# Fitting an antibody to a transcription initiation protein

A proline sits at the start of a short, acidic helix on our target, a transcription initiation protein, offering a nonpolar ring among polar neighbours. Facing it is an antibody Fv, made of paired heavy-chain and light-chain variable domains.

Target sequence: MSGVRFPPPAPRLFRSSALTPLPKRRAIAHAAGMTKYLISFPSAAMQVSPEDLPAVGDAARAVIEEAKAAGVYVFGGGIHEGVAPVRVSADGAVSAEIYPGSHLDGGFTVLELPSRDAAIAWSRKMATACQCDQELREFMYDPAS

Starting design: VH: QVQLQESGPGLVAPSQSLSITCTVSGFSSTKYVDNWVRQPPGKGLEWLGMIIYYGWTRYNSALKSRLSISKDNSKSQVFLKMNSLHTDDTARYYCARLESPSSVYWGQGTTLTVSS VL: DIVLTQSPASLSASVGETVTITCRASGNINNKLAWYQQKQGKSPQLLVYYADKLADGVPSRFSGSGSGTQYSLKINSLQPDDFGSYYCQHYKRLPVTFGGGTKLEIK

Predicted structure:
């Protein structure tokens, strides 16, 4: 999972006057009742010993492949722990001083699923694979994304 | 049989950055954890961090803000970078591959001296 | 972080003697402990893993023991090749840490 960034949401200010229709795939998924969910854990939650980390990685990849085969996988990855986060201002300033209380590390997986119950079931699969509890959050519907 | 060899700059001025390369050769398991460990002259071993074969990294919490570990699988290389060096960083730097609790392979180590 | 306190820091002994080196952990490490030997100028070499299991090729005069927070490495009938430094290392969780080392010198 390491080496893949979780992309930020796209900004939606100042769209052109000739708006392009949204991708058909997103409208179809929403009409089918699909919702995007974030399944994540912070780095500190994973208390696995080093000798078990390869097996954890394999198990997590197997869950990801299962999600891909089921057509529900959107994106996933680990936040690169060796690369310090920065805060970027609209004027282009770059600061190592991120917001107080900000704590974004660990692993993240985004799935598109038909229900919260399905999302809990996938979270259980990921918790078993990672040998730590998973945090489940639901994204709002966004026709532009 | 797995063999590891470290290579680095030898001598670096304070406040500069270190880059050490660990080159891995020989046949190895496809599942492993590569570690960086250092040893100041006449002192004990200090774990710096690790990178798992699928790219996930973890670091010594005291040094985390200054360390970065990465790899290039196409060259069978693992990299240690350390910023903002000071004289206390003078040490022999080792890479070590862990394949199981009973199977660990160490490089010979490379000496880094931080001096003006 | 789990701290390993290793004792003694140094030890002098004669060939043929039996010595014991101890390693105390600041928290339960559930036998996830390794012992390493390091001869001067050389890389560390694994002696013991999982507290009491000998690595391949390690002579049976070496033995590890302990549980919980208390661990020991025993070397029976010291040979000239056994002199050097010894380190315990836990791998219960991250970060892994090493003990401070024990230097074993010939008397």
């Amino acid at each position: 999972m390491s080496g893949v960034r979780f992309p930020p949401p796209a900004p939606r200010l100042f769209r052109s006057s000739a708006l392009t229709p949204l991708p058909k795939r997103r409208a179809i998924a929403h009409a089918a009742g699909m919702t995007k969910y974030l399944i994540s854990f912070p780095s500190a939650a994973m208390q696995v010993s080093p000798e078990d980390l390869p097996a954890v990685g394999d198990a997590a990849r197997a869950v990801i492949e299962e999600a891909k085969a089921a057509g529900v996988y959107v994106f996933g990855g680990g936040i690169h722990e060796g690369v310090a986060p920065v805060r970027v201002s609209a004027d282009g300033a770059v600061s190592a001083e991120i917001y107080p209380g900000s704590h974004l590390d660990g692993g993240f997986t985004v799935l598109e699923l038909p229900s919260r119950d399905a999302a809990i079931a996938w979270s259980r699969k990921m918790a078993t694979a990672c040998q730590c509890d998973q945090e489940l959050r639901e994204f709002m519907y966004d026709p532009a994304s | 049989q797995v063999q590891l060899q470290e290579s680095g700059p030898g001598l670096v001025a304070p406040s500069q950055s270190l880059s050490i390369t660990c080159t891995v050769s020989g046949f190895s398991s496809t599942k492993y954890v590569d570690n960086w460990v250092r040893q100041p002259p006449g002192k004990g071993l200090e774990w710096l961090g690790m990178i798992i074969y699928y790219g996930w990294t973890r670091y010594n919490s005291a040094l985390k803000s200054r360390l970065s570990i990465s790899k290039d699988n196409s060259k069978s290389q693992v990299f240690l970078k350390m910023n903002s060096l000071h004289t206390d960083d003078t040490a022999r730097y080792y890479c070590a591959r862990l394949e199981s609790p009973s199977s660990v392979y160490w490089g010979q180590g490379t000496t880094l001296t931080v001096s003006s | 972080d789990i701290v390993l306190t290793q004792s003694p820091a140094s030890l002098s002994a004669s060939v043929g003697e039996t010595v014991t080196i101890t390693c105390r952990a600041s928290g339960n490490i559930n036998n996830k402990l390794a012992w390493y030997q390091q001869k001067q100028g050389k890389s560390p070499q694994l002696l013991v893993y999982y507290a009491d299991k000998l690595a391949d090729g390690v002579p049976s005069r070496f033995s590890g023991s302990g549980s919980g927070t208390q661990y020991s490495l025993k070397i029976n009938s010291l040979q000239p090749d056994d002199f050097g430094s010894y380190y315990c290392q836990h791998y219960k969780r991250l970060p892994v840490t090493f003990g401070g080392g024990t230097k074993l010198e010939i008397k």

Every structure here is a computed model, and every outcome is a prediction rather than a measurement. Numbering runs sequentially along each chain, and residues without a heavy-chain or light-chain label belong to the target.

Initially, both antibody chains surround that proline, P50, while their lysines and an arginine pair with E51, D52, D58 and E81. Each round modifies the working design, the best so far, and is judged against it.

## CDR-H2 along the helix

Round 1 combines heavy-chain Y54S and R58G, and predicted affinity falls sharply. The tyrosine lay against P54, G57 and R61 and hydrogen-bonded to the L53 backbone, while the arginine formed a salt bridge with E81. The small replacements probably cannot supply these contacts, but the variant has no reliable pose, and neither substitution can be blamed alone.

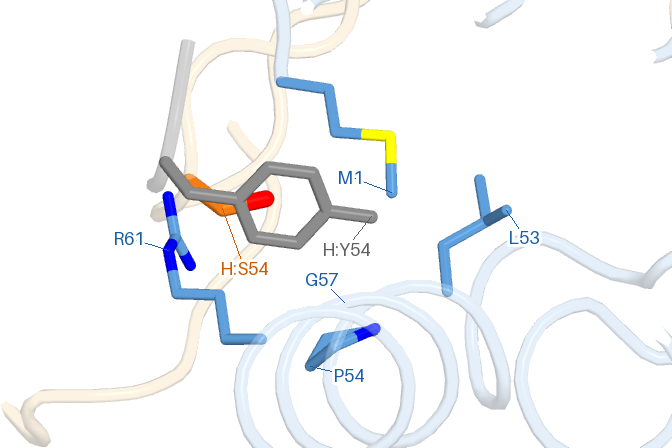
Heavy-chain Y54S is overlaid on the earlier pose near L53, P54, G57 and R61, with the old side chain gray, the new one orange and target residues blue. Only one of the repeated predictions is pictured each time, with dashes for its possible hydrogen bonds; only those that persist from model to model count as bonds in the text.

Round 2 pairs heavy-chain Y54F with light-chain L94I, leaving predicted affinity about level. Phenylalanine lacks the hydroxyl that bonded to L53 and keeps only the G57 contact, which heavy-chain W56 now shares. The isoleucine covers P50 as leucine did. The pair is tolerated but not kept.

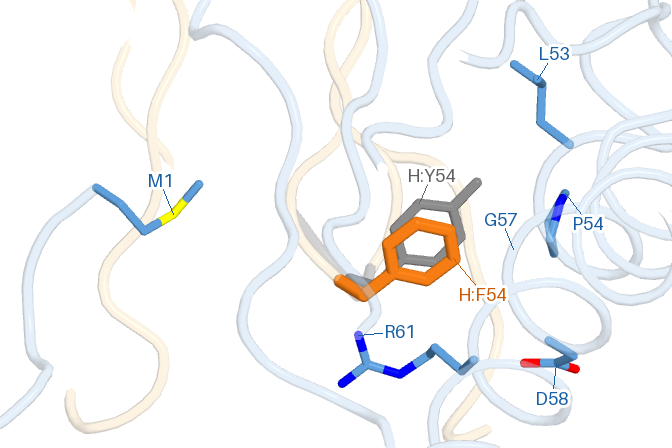
Heavy-chain Y54F is shown with L53, P54, G57, D58 and R61.

With heavy-chain G55I in round 3, the modelled interface deteriorates. The glycine had no stable target contact, and the variant cannot be placed with confidence. Glycine allows backbone angles that branched isoleucine resists, so the cost may lie in the loop's shape.

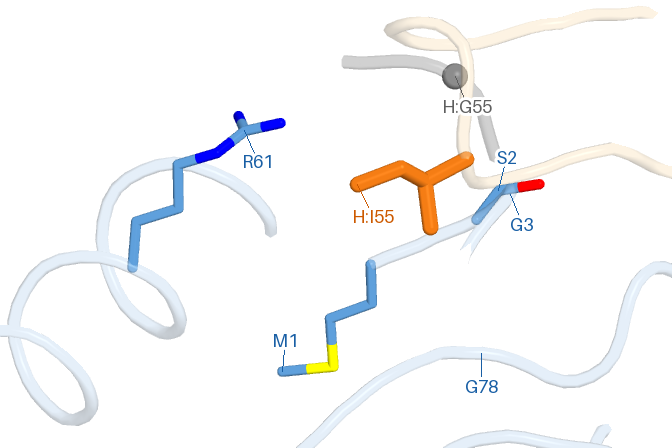
Heavy-chain G55I is overlaid on the earlier pose near M1, S2, G3, R61 and G78.

Round 4 tries heavy-chain Y53F and W56F, and predicted affinity holds steady. The tyrosine touched P54 and hydrogen-bonded to D58, and the tryptophan rested on M46; neither phenylalanine makes a lasting contact. Heavy-chain Y54 moves its hydrogen bond from L53 to D58, perhaps compensating. The starting sequence remains the working design.

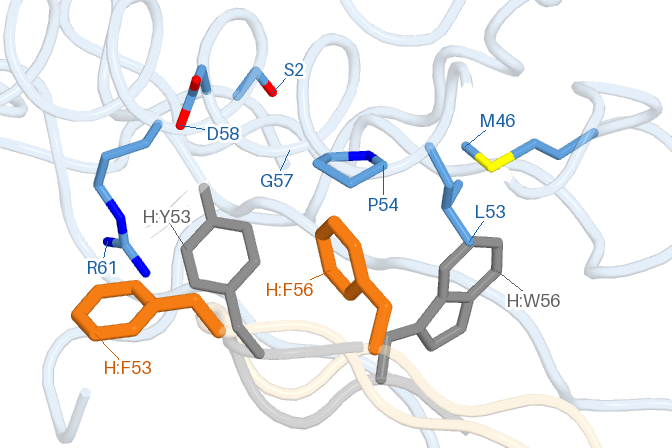
Heavy-chain Y53F and W56F appear with M46, L53, P54 and D58.

Round 5 makes heavy-chain Y53N, and predicted affinity rises sharply. Asparagine gives up the tyrosine's contacts with P54 and D58. Heavy-chain Y54 again switches from the L53 backbone to D58, heavy-chain W56 reaches V56, and heavy-chain M50 and L98 leave P50.

Much of this also happened in round 4, so contacts alone do not explain the gain. A smaller, neutral side chain may let its neighbours settle more comfortably against the helix. This variant becomes the working design.

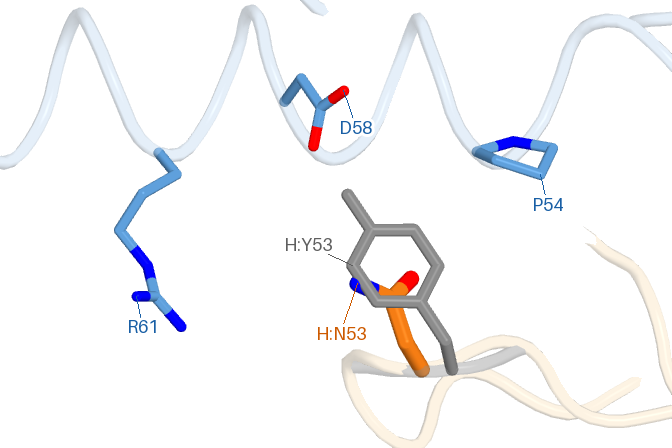
Heavy-chain Y53N is shown beside P54, D58 and R61.

## The helix face from P50 to R61

In round 6, heavy-chain K31W and light-chain L94E arrive together, and the modelled interface deteriorates badly. The first removes a salt bridge to D58, and the second puts an acid where leucine originally met P50. Both plausibly suit an acidic helix poorly, though no dependable pose emerges and their effects cannot be separated.

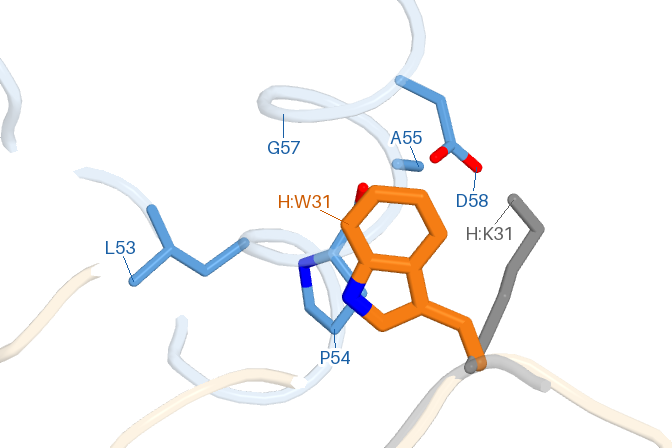
Heavy-chain K31W is overlaid on the earlier pose near P54, A55 and D58.

Round 7 tests heavy-chain Y54S alone, and predicted affinity falls. The tyrosine spanned G57, D58 and R61 and hydrogen-bonded to D58, whereas serine only grazes R61. Light-chain K32 and K92 also lose hydrogen bonds to S49. Because G57 has no side chain, covering this patch probably takes a ring's reach.

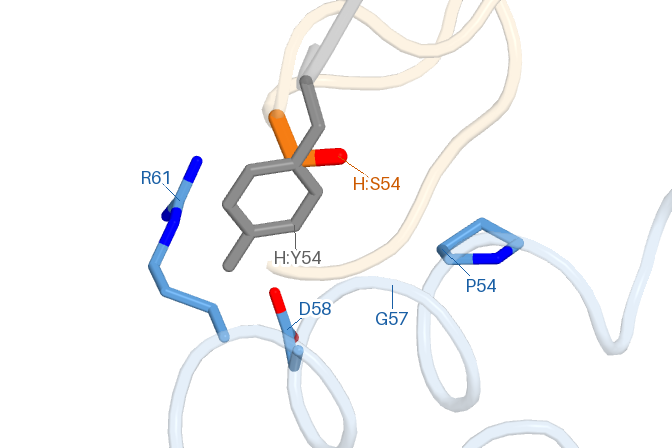
Heavy-chain Y54S appears with P54, G57, D58 and R61.

Heavy-chain V33G and light-chain L94F, in round 8, bring no clear change in predicted affinity. Glycine loses the valine's contact with P54, while phenylalanine extends from P50 to S49 and L53. Elsewhere, light-chain Y50 gains a hydrogen bond to E51, and heavy-chain K31 loses its bridge to D58. Gains and losses may cancel, and neither substitution is retained.

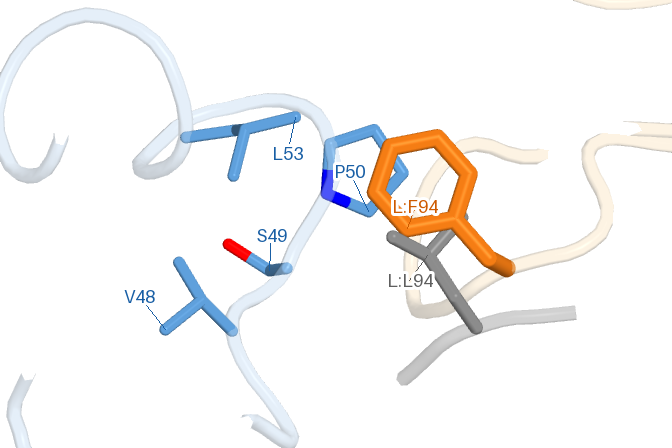
Light-chain L94F is shown with V48, S49, P50 and L53.

Round 9 introduces heavy-chain Y54W, and the modelled interface deteriorates. Tryptophan preserves the tyrosine's contacts, including the hydrogen bond to D58. Farther away, however, light-chain K32 and K92 lose their bonds to S49, and E51 trades heavy-chain L98 for light-chain Y50. The larger ring may subtly alter how the antibody sits, and tyrosine stays.

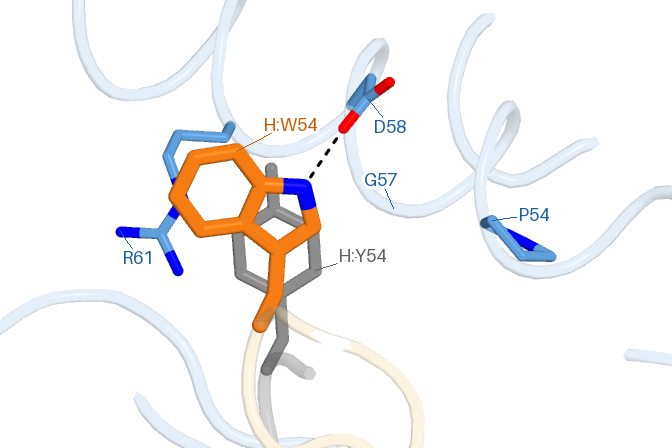
Heavy-chain Y54W is drawn beside P54, G57, D58 and R61.

## CDR-L2 and the patch around M46

Round 10 makes light-chain D52S, with predicted affinity essentially unchanged. Neither side chain steadily touches the target, so this charge is probably too remote to matter. The aspartate stays.

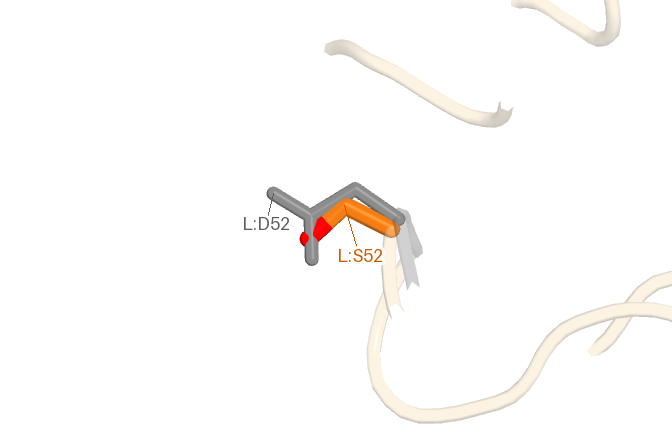
Light-chain D52S is shown with no target residue close enough to draw.

After heavy-chain W56S in round 11, predicted affinity is again about the same. Tryptophan covered M46, L53, V56, G57 and A60, while serine merely brushes E81. The pose shifts, bringing heavy-chain V33 onto P50 and L53 but also heavy-chain K31 near the like-charged R61. Repositioning may offset the lost packing. The working design keeps its tryptophan.

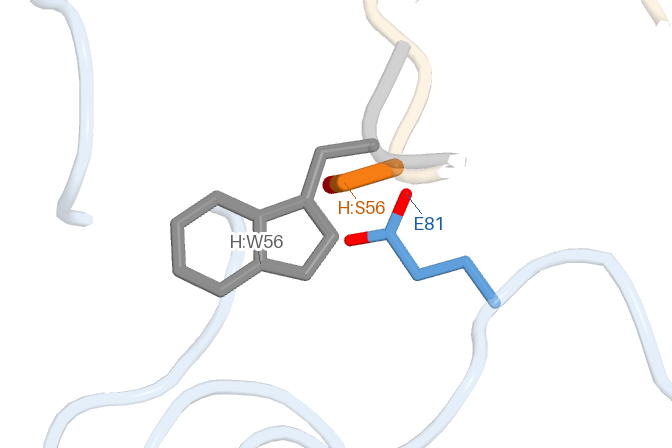
Heavy-chain W56S is shown near E81, with the old binder overlaid on the new pose.

## Around S49 and the helix's acids

Round 12 combines light-chain K92Y and P95G, and the modelled interface improves. The lysine's backbone hydrogen-bonded to S49, which the tyrosine only skims; neither the proline nor the glycine has a stable target contact. Heavy-chain R58 gains hydrogen bonds to the M46 and V48 backbones, and heavy-chain M50 moves from L53 to P50, although light-chain K32 loses its bond to S49.

A more flexible CDR-L3 might allow this reseating, but neither substitution can take the credit alone. Both enter the working design.

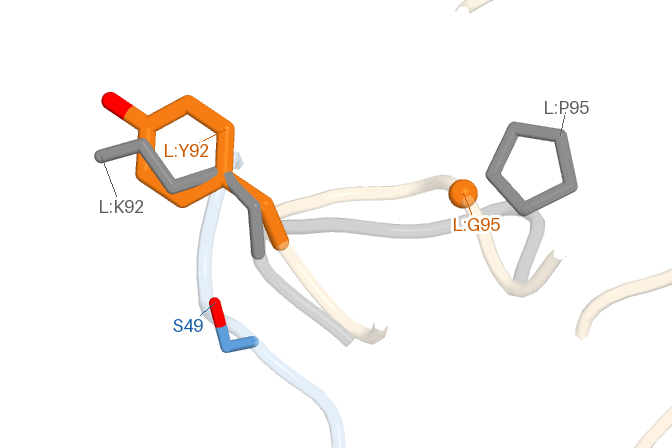
Light-chain K92Y and P95G appear with S49.

Round 13 pairs heavy-chain N53D with the light-chain reversal Y92K, and predicted affinity falls steeply. The asparagine lightly touched P54, whereas aspartate has no steady partner; the restored lysine just brushes S49 and P50. Heavy-chain K31 loses its packing against P54, as does light-chain R93 against Q47. Repulsion between the new aspartate and D58 is plausible, but the reversal may contribute too. Both are discarded.

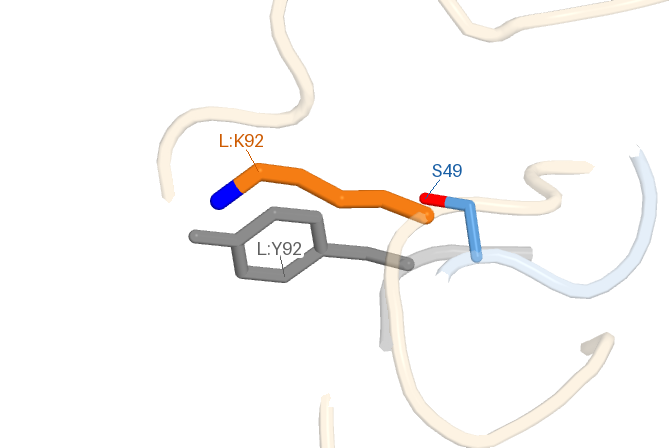
Light-chain Y92K is shown beside S49.

With light-chain K32N in round 14, the modelled interface deteriorates severely. Lysine rested against S49 and formed salt bridges with E51 and D52. Shorter, neutral asparagine scarcely reaches E51, suggesting that this acidic pair needs a positive charge on a long side chain.

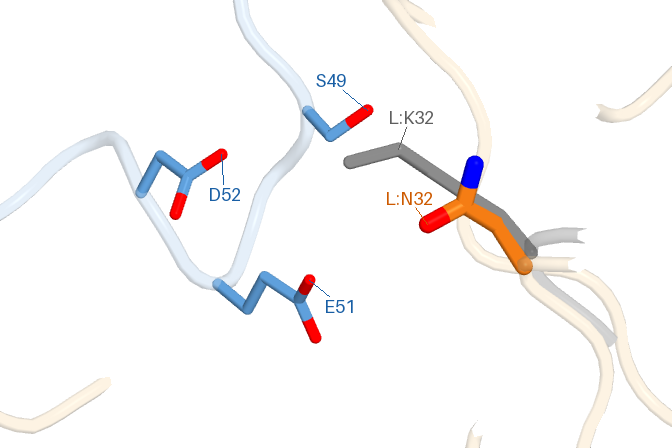
Light-chain K32N is drawn with S49, E51 and D52.

## The whole interface

The best design comes from round 12 and carries heavy-chain Y53N with light-chain K92Y and P95G. Its interface is confidently modelled, and its predicted affinity is far above the starting design's.

Final design: VH: QVQLQESGPGLVAPSQSLSITCTVSGFSSTKYVDNWVRQPPGKGLEWLGMIINYGWTRYNSALKSRLSISKDNSKSQVFLKMNSLHTDDTARYYCARLESPSSVYWGQGTTLTVSS VL: DIVLTQSPASLSASVGETVTITCRASGNINNKLAWYQQKQGKSPQLLVYYADKLADGVPSRFSGSGSGTQYSLKINSLQPDDFGSYYCQHYYRLGVTFGGGTKLEIK

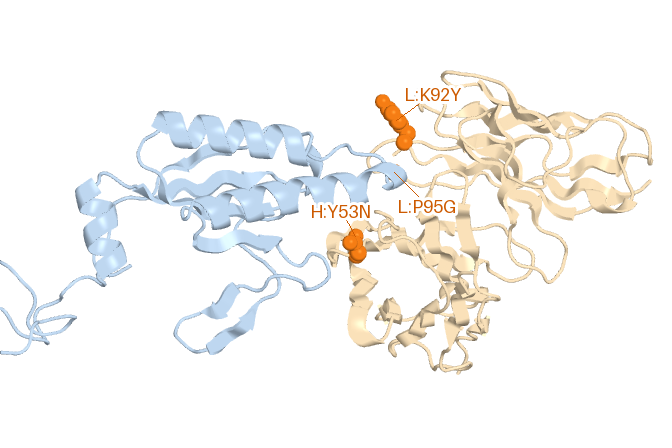
The final complex shows the target in pale blue and the binder in pale orange, with side chains that differ from the start as orange spheres.

The predictions favor positive charges facing the target's acids, most clearly light-chain K32 at E51 and D52. Heavy-chain K31 and K64 also pair with D58 and E81, though neither was tested alone. Heavy-chain M50 and light-chain Y91 cover P50, heavy-chain V33 and I52 supply nonpolar contact at P54, and heavy-chain R58 holds the backbone before the helix.

At heavy-chain position 54, the models prefer a tyrosine-sized ring to serine or tryptophan. Beside it, they favor small, neutral asparagine at heavy-chain 53 and glycine at heavy-chain 55, while heavy-chain 56 is tolerant despite its broad contact. Light-chain Y92 and G95 are favored as a pair. The changes to avoid are stripping the lysine from the acidic pair, adding bulk at the CDR-H2 glycine and, more tentatively, placing new acids near this already acidic helix.